Side-chain substitutions in a minibinder against Pseudomonas protein-L-isoaspartate O-methyltransferase

The binder covered a surface of Pseudomonas protein-L-isoaspartate O-methyltransferase made up of strands, their flanking loops and part of a helix, where arginines and lysines lay among aromatic and aliphatic side chains. All structures and binding effects described here were predicted by computation, and none was measured.

Target sequence: MTSQRTRERLIQRLCEEGISNQRVLDVIRKTPRHLFVDEALAHRAYEDTALPIGHNQTISQPYMVARMSELLLAAGPLDKVMEIGTGSGYQTAVLAQLVERVFSVERIKVLQDRAKERLVELNLRNVVFRWGDGWEGWPALAPYNGIIVTAVATDVPQALLDQLAPGGRLVIPVGSGEVQQLMLIIREENGFSRHVLGAVRFVPLLNGPIA

Starting design, a minibinder of 64 residues: PDELDKEDIESILLFLYNYYGPNANDKGKVRLPGSDEYKSKEELRKEMLENKEIAEKHADWLNQ

Predicted complex (target, then binder):
Amino acid sequence: MTSQRTRERLIQRLCEEGISNQRVLDVIRKTPRHLFVDEALAHRAYEDTALPIGHNQTISQPYMVARMSELLLAAGPLDKVMEIGTGSGYQTAVLAQLVERVFSVERIKVLQDRAKERLVELNLRNVVFRWGDGWEGWPALAPYNGIIVTAVATDVPQALLDQLAPGGRLVIPVGSGEVQQLMLIIREENGFSRHVLGAVRFVPLLNGPIA
Amino acid sequence: PDELDKEDIESILLFLYNYYGPNANDKGKVRLPGSDEYKSKEELRKEMLENKEIAEKHADWLNQ
């Protein structure tokens, strides 16, 4: 289940589904996703599916992790990326190997603490963690060259748009319940361009930090 | 940019301590950019909470 063959099957599936960025594929290949789920679920870690991680949260399916990473990186190398919804830390770990620095916001303290431990175990030291409300982003350290949101918002949070650097990209699911679309929003010279990229299903982006 | 709150300071502090931790001295203290001294995590926390200018300098470094 954690063998090189199992990971290569996942990579082949991601390629077949349209993932083409080799840096993203290489990072996913070498990142031990099974360490980000409960041991009872480790045998399913390399299936292309979301899995529960407790607290009504999920680890996103590998395809979505790859797709959203590709969308951020399409403009070239990134220095500062903010992640809304640290969750298990898996997307965080993937981003930490692709970008210069990750600023990761998590509302659920227990999940954040566990994610921090996993990143230390993997010797990924370029992540700054904030326990906070994802709707607010992290304005004190803004702006960001890219923002990725791993929970569905009912509309695009104005705070996240305000925190994008010029030319920055926001990748975010928008909608509610069964009607959610992945959006790419790019900060242009005179406003924002918005691109609807297809149906998705994420857990809701909820307010406020909780212990 | 907004002023740093206590959680911002804690986040920055823990990042810096972890980032420079491999080079800690034999007492477990770290030396940050712009300082001649090795400091413990608690010494760093106290310094950043008590001195806004120091906290902001660390935040600025982090944002480069």

Each variant was made from, and compared with, the best design up to that point, termed the working design. Residues cited with numbers up to 64 belong to the binder, and those with higher numbers to the target.

(1) With p.Phe15Ile + p.Asn18Val, both in helix 1, the modelled interface deteriorated sharply. Phe15 had rested against target Arg101, Asn126, Val127 and Val128, while Asn18 had hydrogen-bonded to Arg125 through both backbone and side chain. The variant could not be placed reliably on the target. Loss of the aromatic ring, loss of the amide or the poor helix propensity of β-branched residues could each have contributed.

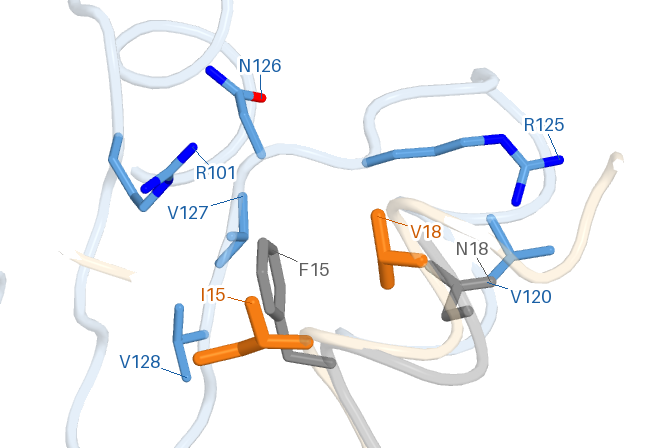
The p.Phe15Ile + p.Asn18Val variant laid onto the earlier pose near target Arg101 and Arg125 to Val128, with old side chains in gray, new ones in orange and target residues in blue. These views use one predicted model apiece and draw its polar contacts as dashes; the text follows the consensus of the predictions, so the two can differ.

(2) The substitution p.Asp2Pro, in the N-terminal loop, improved the modelled interface. Asp2 had only grazed target Pro139 and Ala140, whereas Pro2 settled against Pro139. A rigid, nonpolar ring probably suited this uncharged stretch of loop better than a carboxylate did. The variant became the working design.

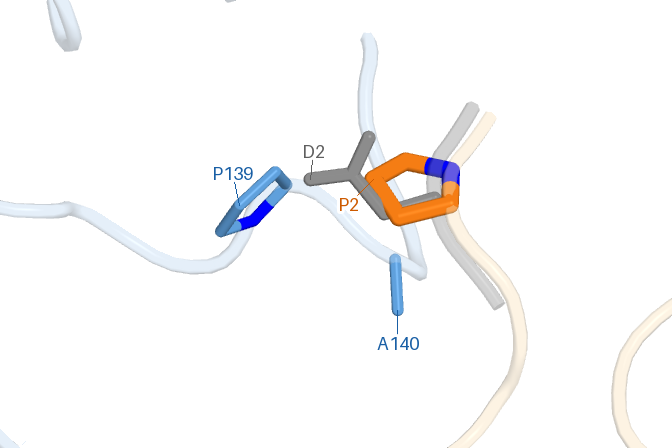
The p.Asp2Pro substitution beside target Pro139 and Ala140.

(3) After p.Tyr17Met, in helix 1, the modelled interface was essentially unchanged. Neither the phenol ring nor the flexible thioether held a lasting contact with the target, which was consistent with the neutral result. Tyr17 was retained.

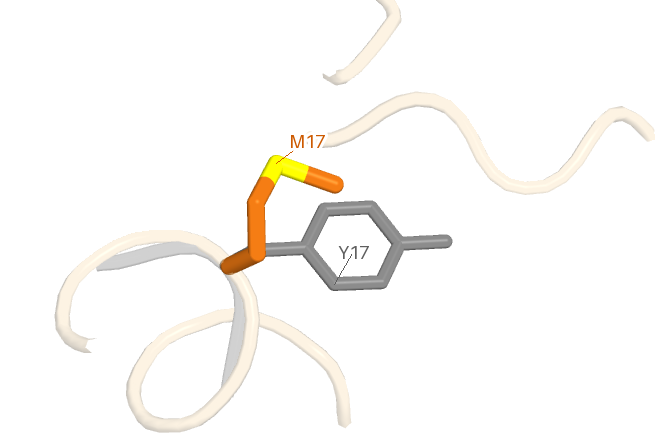
The p.Tyr17Met substitution, with no target residue near enough to be drawn.

(4) Combining p.Phe15Met + p.Asn63Met caused a large deterioration of the modelled interface. Phe15 had lain across target Asn126, Val127 and Val128, and Asn63, in helix 3, had hydrogen-bonded to Lys80 and touched Leu141. No dependable binding arrangement emerged. Methionine offers neither a flat ring nor an amide, but the costs of the two losses could not be separated.

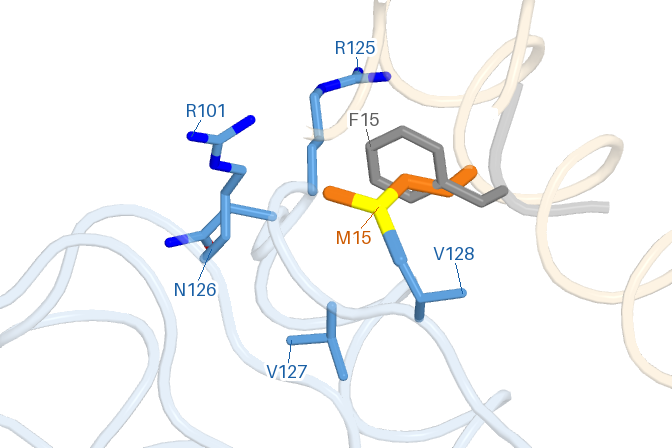
The p.Phe15Met substitution near target Arg101 and Arg125 to Val128.

(5) At the C terminus, p.Gln64Val made the modelled interface deteriorate. Gln64 had scarcely reached target Arg101, while Val64 sat against Asp79, Glu100 and Arg101. The added contact may have been unfavorable because a nonpolar side chain screened charged groups from water without offering them a polar partner.

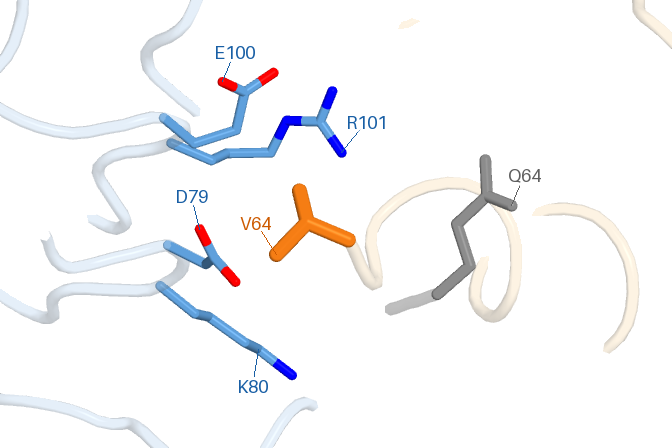
The p.Gln64Val substitution among target Asp79, Lys80, Glu100 and Arg101.

(6) For p.Tyr19Trp + p.Asn63Asp, the modelled interface deteriorated. In helix 1, Trp19 kept the tyrosine's contact with target Arg125 and extended to Asn126. Asp63 replaced the hydrogen bond to Lys80 with a salt bridge but no longer touched Leu141, which binder Leu62 now met. These contacts did not clearly explain the decline, and neither substitution was tested alone.

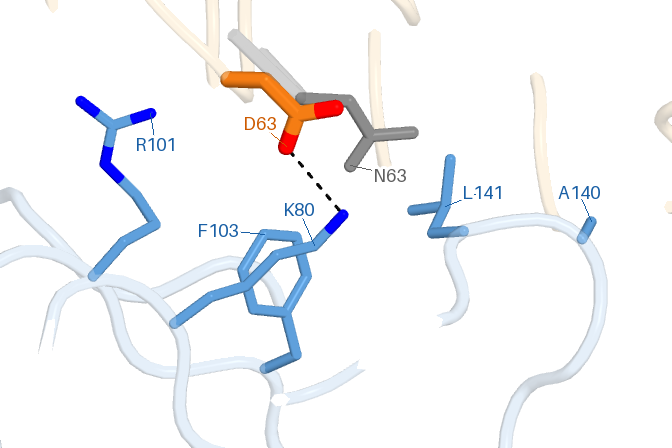
The p.Asn63Asp substitution with target Lys80, Phe103 and Leu141.

(7) Introducing p.Asp5Trp into the N-terminal loop led the modelled interface to deteriorate severely. Asp5 had formed a salt bridge with Arg130, on a target strand, and the variant had no trustworthy placement. The neutral indole could not replace that charge pairing, and its bulk may have added to the penalty.

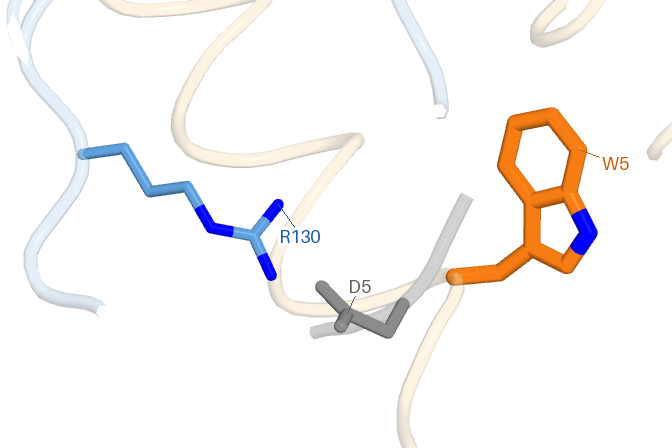
The p.Asp5Trp substitution and target Arg130.

(8) Under p.Leu62Gly, in helix 3, the modelled interface deteriorated greatly. Leu62 had nestled against target Arg101, Phe103 and Val128, with a backbone hydrogen bond to Arg101. With glycine, the binder's position became uncertain. Removing the side chain presumably uncovered a hydrophobic patch on the strands and may also have loosened the end of the helix.

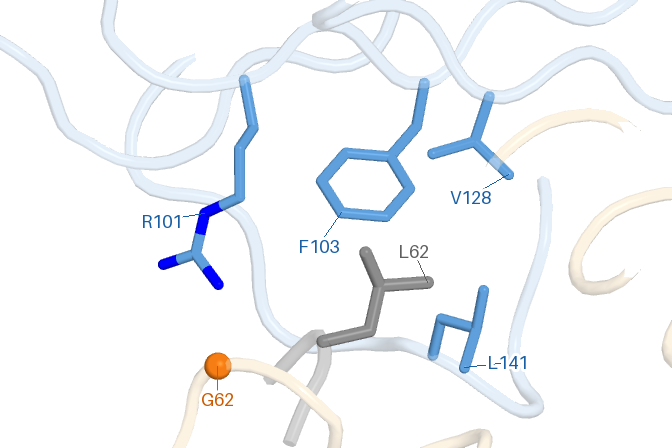
The p.Leu62Gly variant laid onto the earlier pose, with target Arg101, Phe103, Val128 and Leu141.

(9) The helix 1 substitution p.Leu14Met left the modelled interface much as it was. Leu14 had only brushed Lys116, on a target helix, and Met14 made no persistent contact. Neither nonpolar residue appeared to offer the lysine much, and the substitution was not adopted.

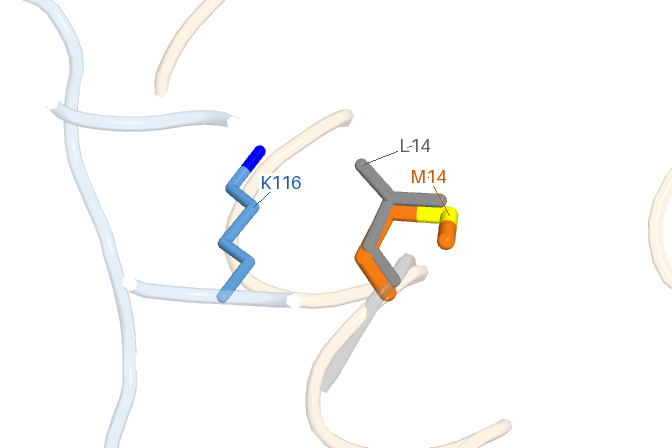
The p.Leu14Met substitution near target Lys116.

(10) With p.Leu13Val + p.Leu14Asp, neighbors in helix 1, the modelled interface improved. Position 13 had no stable contact before or after, whereas Asp14 turned a marginal approach to target Lys116 into a salt bridge. That charge pair was the likelier explanation, although no variant isolated it. Both substitutions joined Pro2 in the working design.

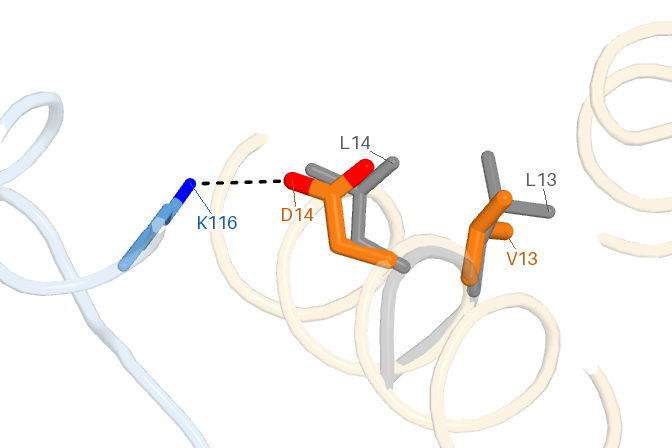
The p.Leu13Val + p.Leu14Asp substitutions with target Lys116.

(11) On its own, p.Phe15Trp produced a steep deterioration of the modelled interface. Trp15 hydrogen-bonded to the backbone of target Arg125 and still touched Val128, but gave up the phenylalanine's packing against Asn126 and Val127. The site seemed to favor the size and shape of a phenyl ring, for which a larger aromatic group was a poor replacement even with a new hydrogen bond.

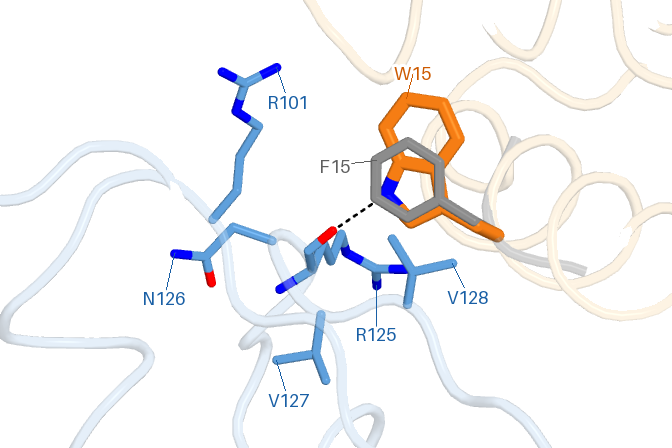
The p.Phe15Trp substitution beside target Arg101 and Arg125 to Val128.

(12) Near the end of helix 3, p.Asn63Arg improved the modelled interface. Like asparagine, Arg63 leaned on target Leu141, but it bonded to Lys80 through its own backbone and added a hydrogen bond to the backbone of Ala140. The binder backbone gained further hydrogen bonds, from Trp61 to Arg101 and from Leu62 to Lys80, while the Leu62 side chain exchanged Val128 for Leu141. Arginine's reach may have reseated the helix end against the target. Arg63 was carried forward.

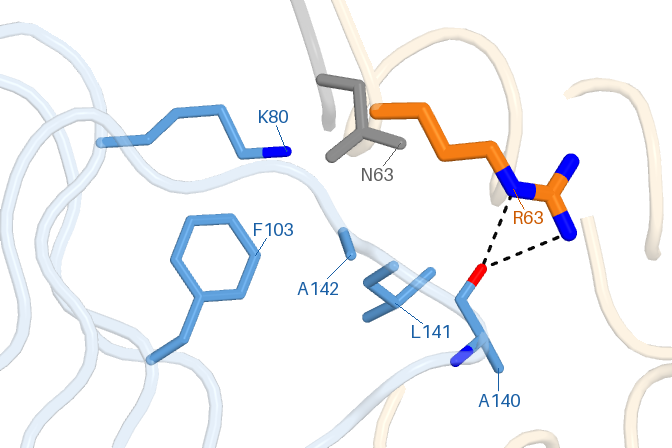
The p.Asn63Arg substitution with target Lys80, Ala140 and Leu141.

(13) At the N terminus, p.Pro1Val made no appreciable difference to the modelled interface. Pro1 had been in only glancing contact with target Ala140, and Val1 found no regular partner, so little seemed to depend on this residue. The working design kept Pro1.

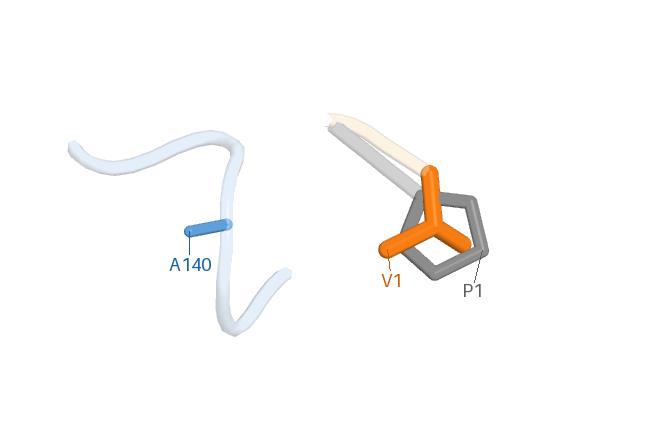
The p.Pro1Val substitution near target Ala140.

(14) The pair p.Leu49Lys + p.Leu62Phe caused the modelled interface to deteriorate. Position 49, in helix 2, had no sustained target contact in either form. Phe62 kept the contacts with target Lys80, Phe103 and Leu141 and reached Val128, but lost the backbone hydrogen bond to Arg101. Binder Glu7 also lost its packing against Arg130 and Trp131. The larger ring may have shifted the binder, though an effect of Lys49 on the fold could not be excluded.

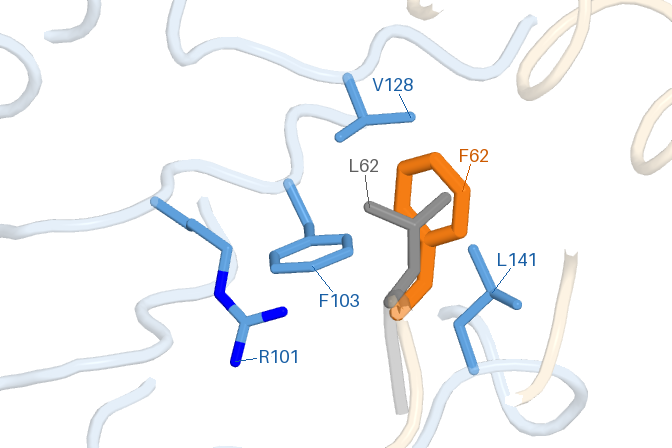
The p.Leu62Phe substitution among target Arg101, Phe103, Val128 and Leu141.

(15) When p.Asp5Trp was repeated on the updated working design, the modelled interface again deteriorated sharply. The aspartate that had paired with target Arg130 was gone, and no credible bound arrangement was obtained. The substitutions adopted in the meantime evidently could not compensate.

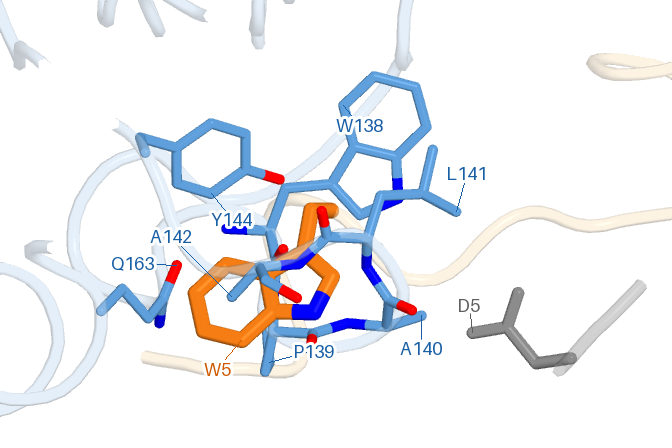
The p.Asp5Trp variant laid onto the earlier pose, with target Trp138 to Ala142, Tyr144 and Gln163.

(16) Following p.Asp8Tyr, in helix 1, the modelled interface deteriorated severely. Asp8 had made a salt bridge with target Arg130 and a hydrogen bond to Trp138, whereas Tyr8 merely lay against Ala140. Binder Pro2 also parted from Pro139, and binder Tyr19 from Arg125. Losses so far apart suggested that the small carboxylate had helped to position the whole helix.

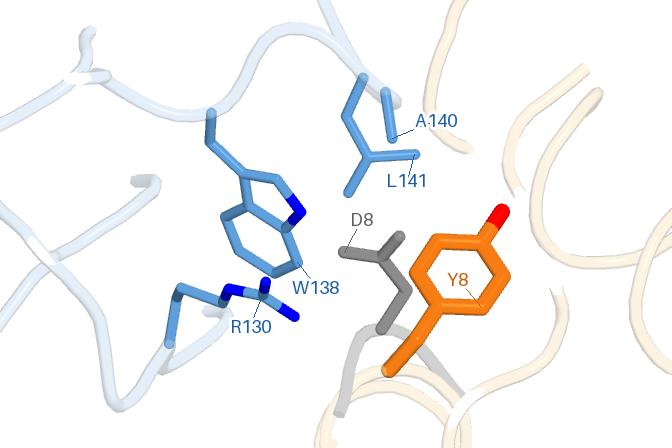
The p.Asp8Tyr substitution with target Arg130, Trp138, Ala140 and Leu141.

The best design overall was variant 12, which carried p.Asp2Pro + p.Leu13Val + p.Leu14Asp + p.Asn63Arg. Its modelled interface was greatly improved over that of the starting design and was predicted with confidence.

Final sequence: PPELDKEDIESIVDFLYNYYGPNANDKGKVRLPGSDEYKSKEELRKEMLENKEIAEKHADWLRQ

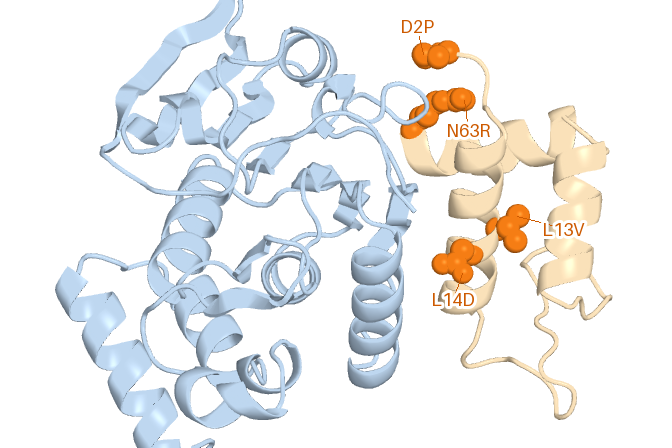
The whole final complex, with the target in pale blue, the binder in pale orange and the side chains that differ from the start as orange spheres.

Taken together, the predictions favored a binder that met the target's basic residues with short acidic side chains: Asp5 and Asp8 at Arg130 and, less certainly, Asp14 at Lys116. They also favored closely fitted nonpolar groups, namely Phe15 across Asn126 to Val128, Leu62 against Phe103 and Leu141, and Pro2 against Pro139. At position 63 they preferred arginine, a long hydrogen-bond donor able to reach the backbone of Ala140. Binder Glu7, Ser11, Asn18, Tyr19, Pro22 and Trp61 supplied further contacts but were never varied alone, while positions 1 and 17 tolerated the substitutions tried. The predictions argued against bulky aromatics at positions 5 and 8, replacing Phe15, removing or possibly enlarging the Leu62 side chain, and placing valine among the charged target residues beside position 64.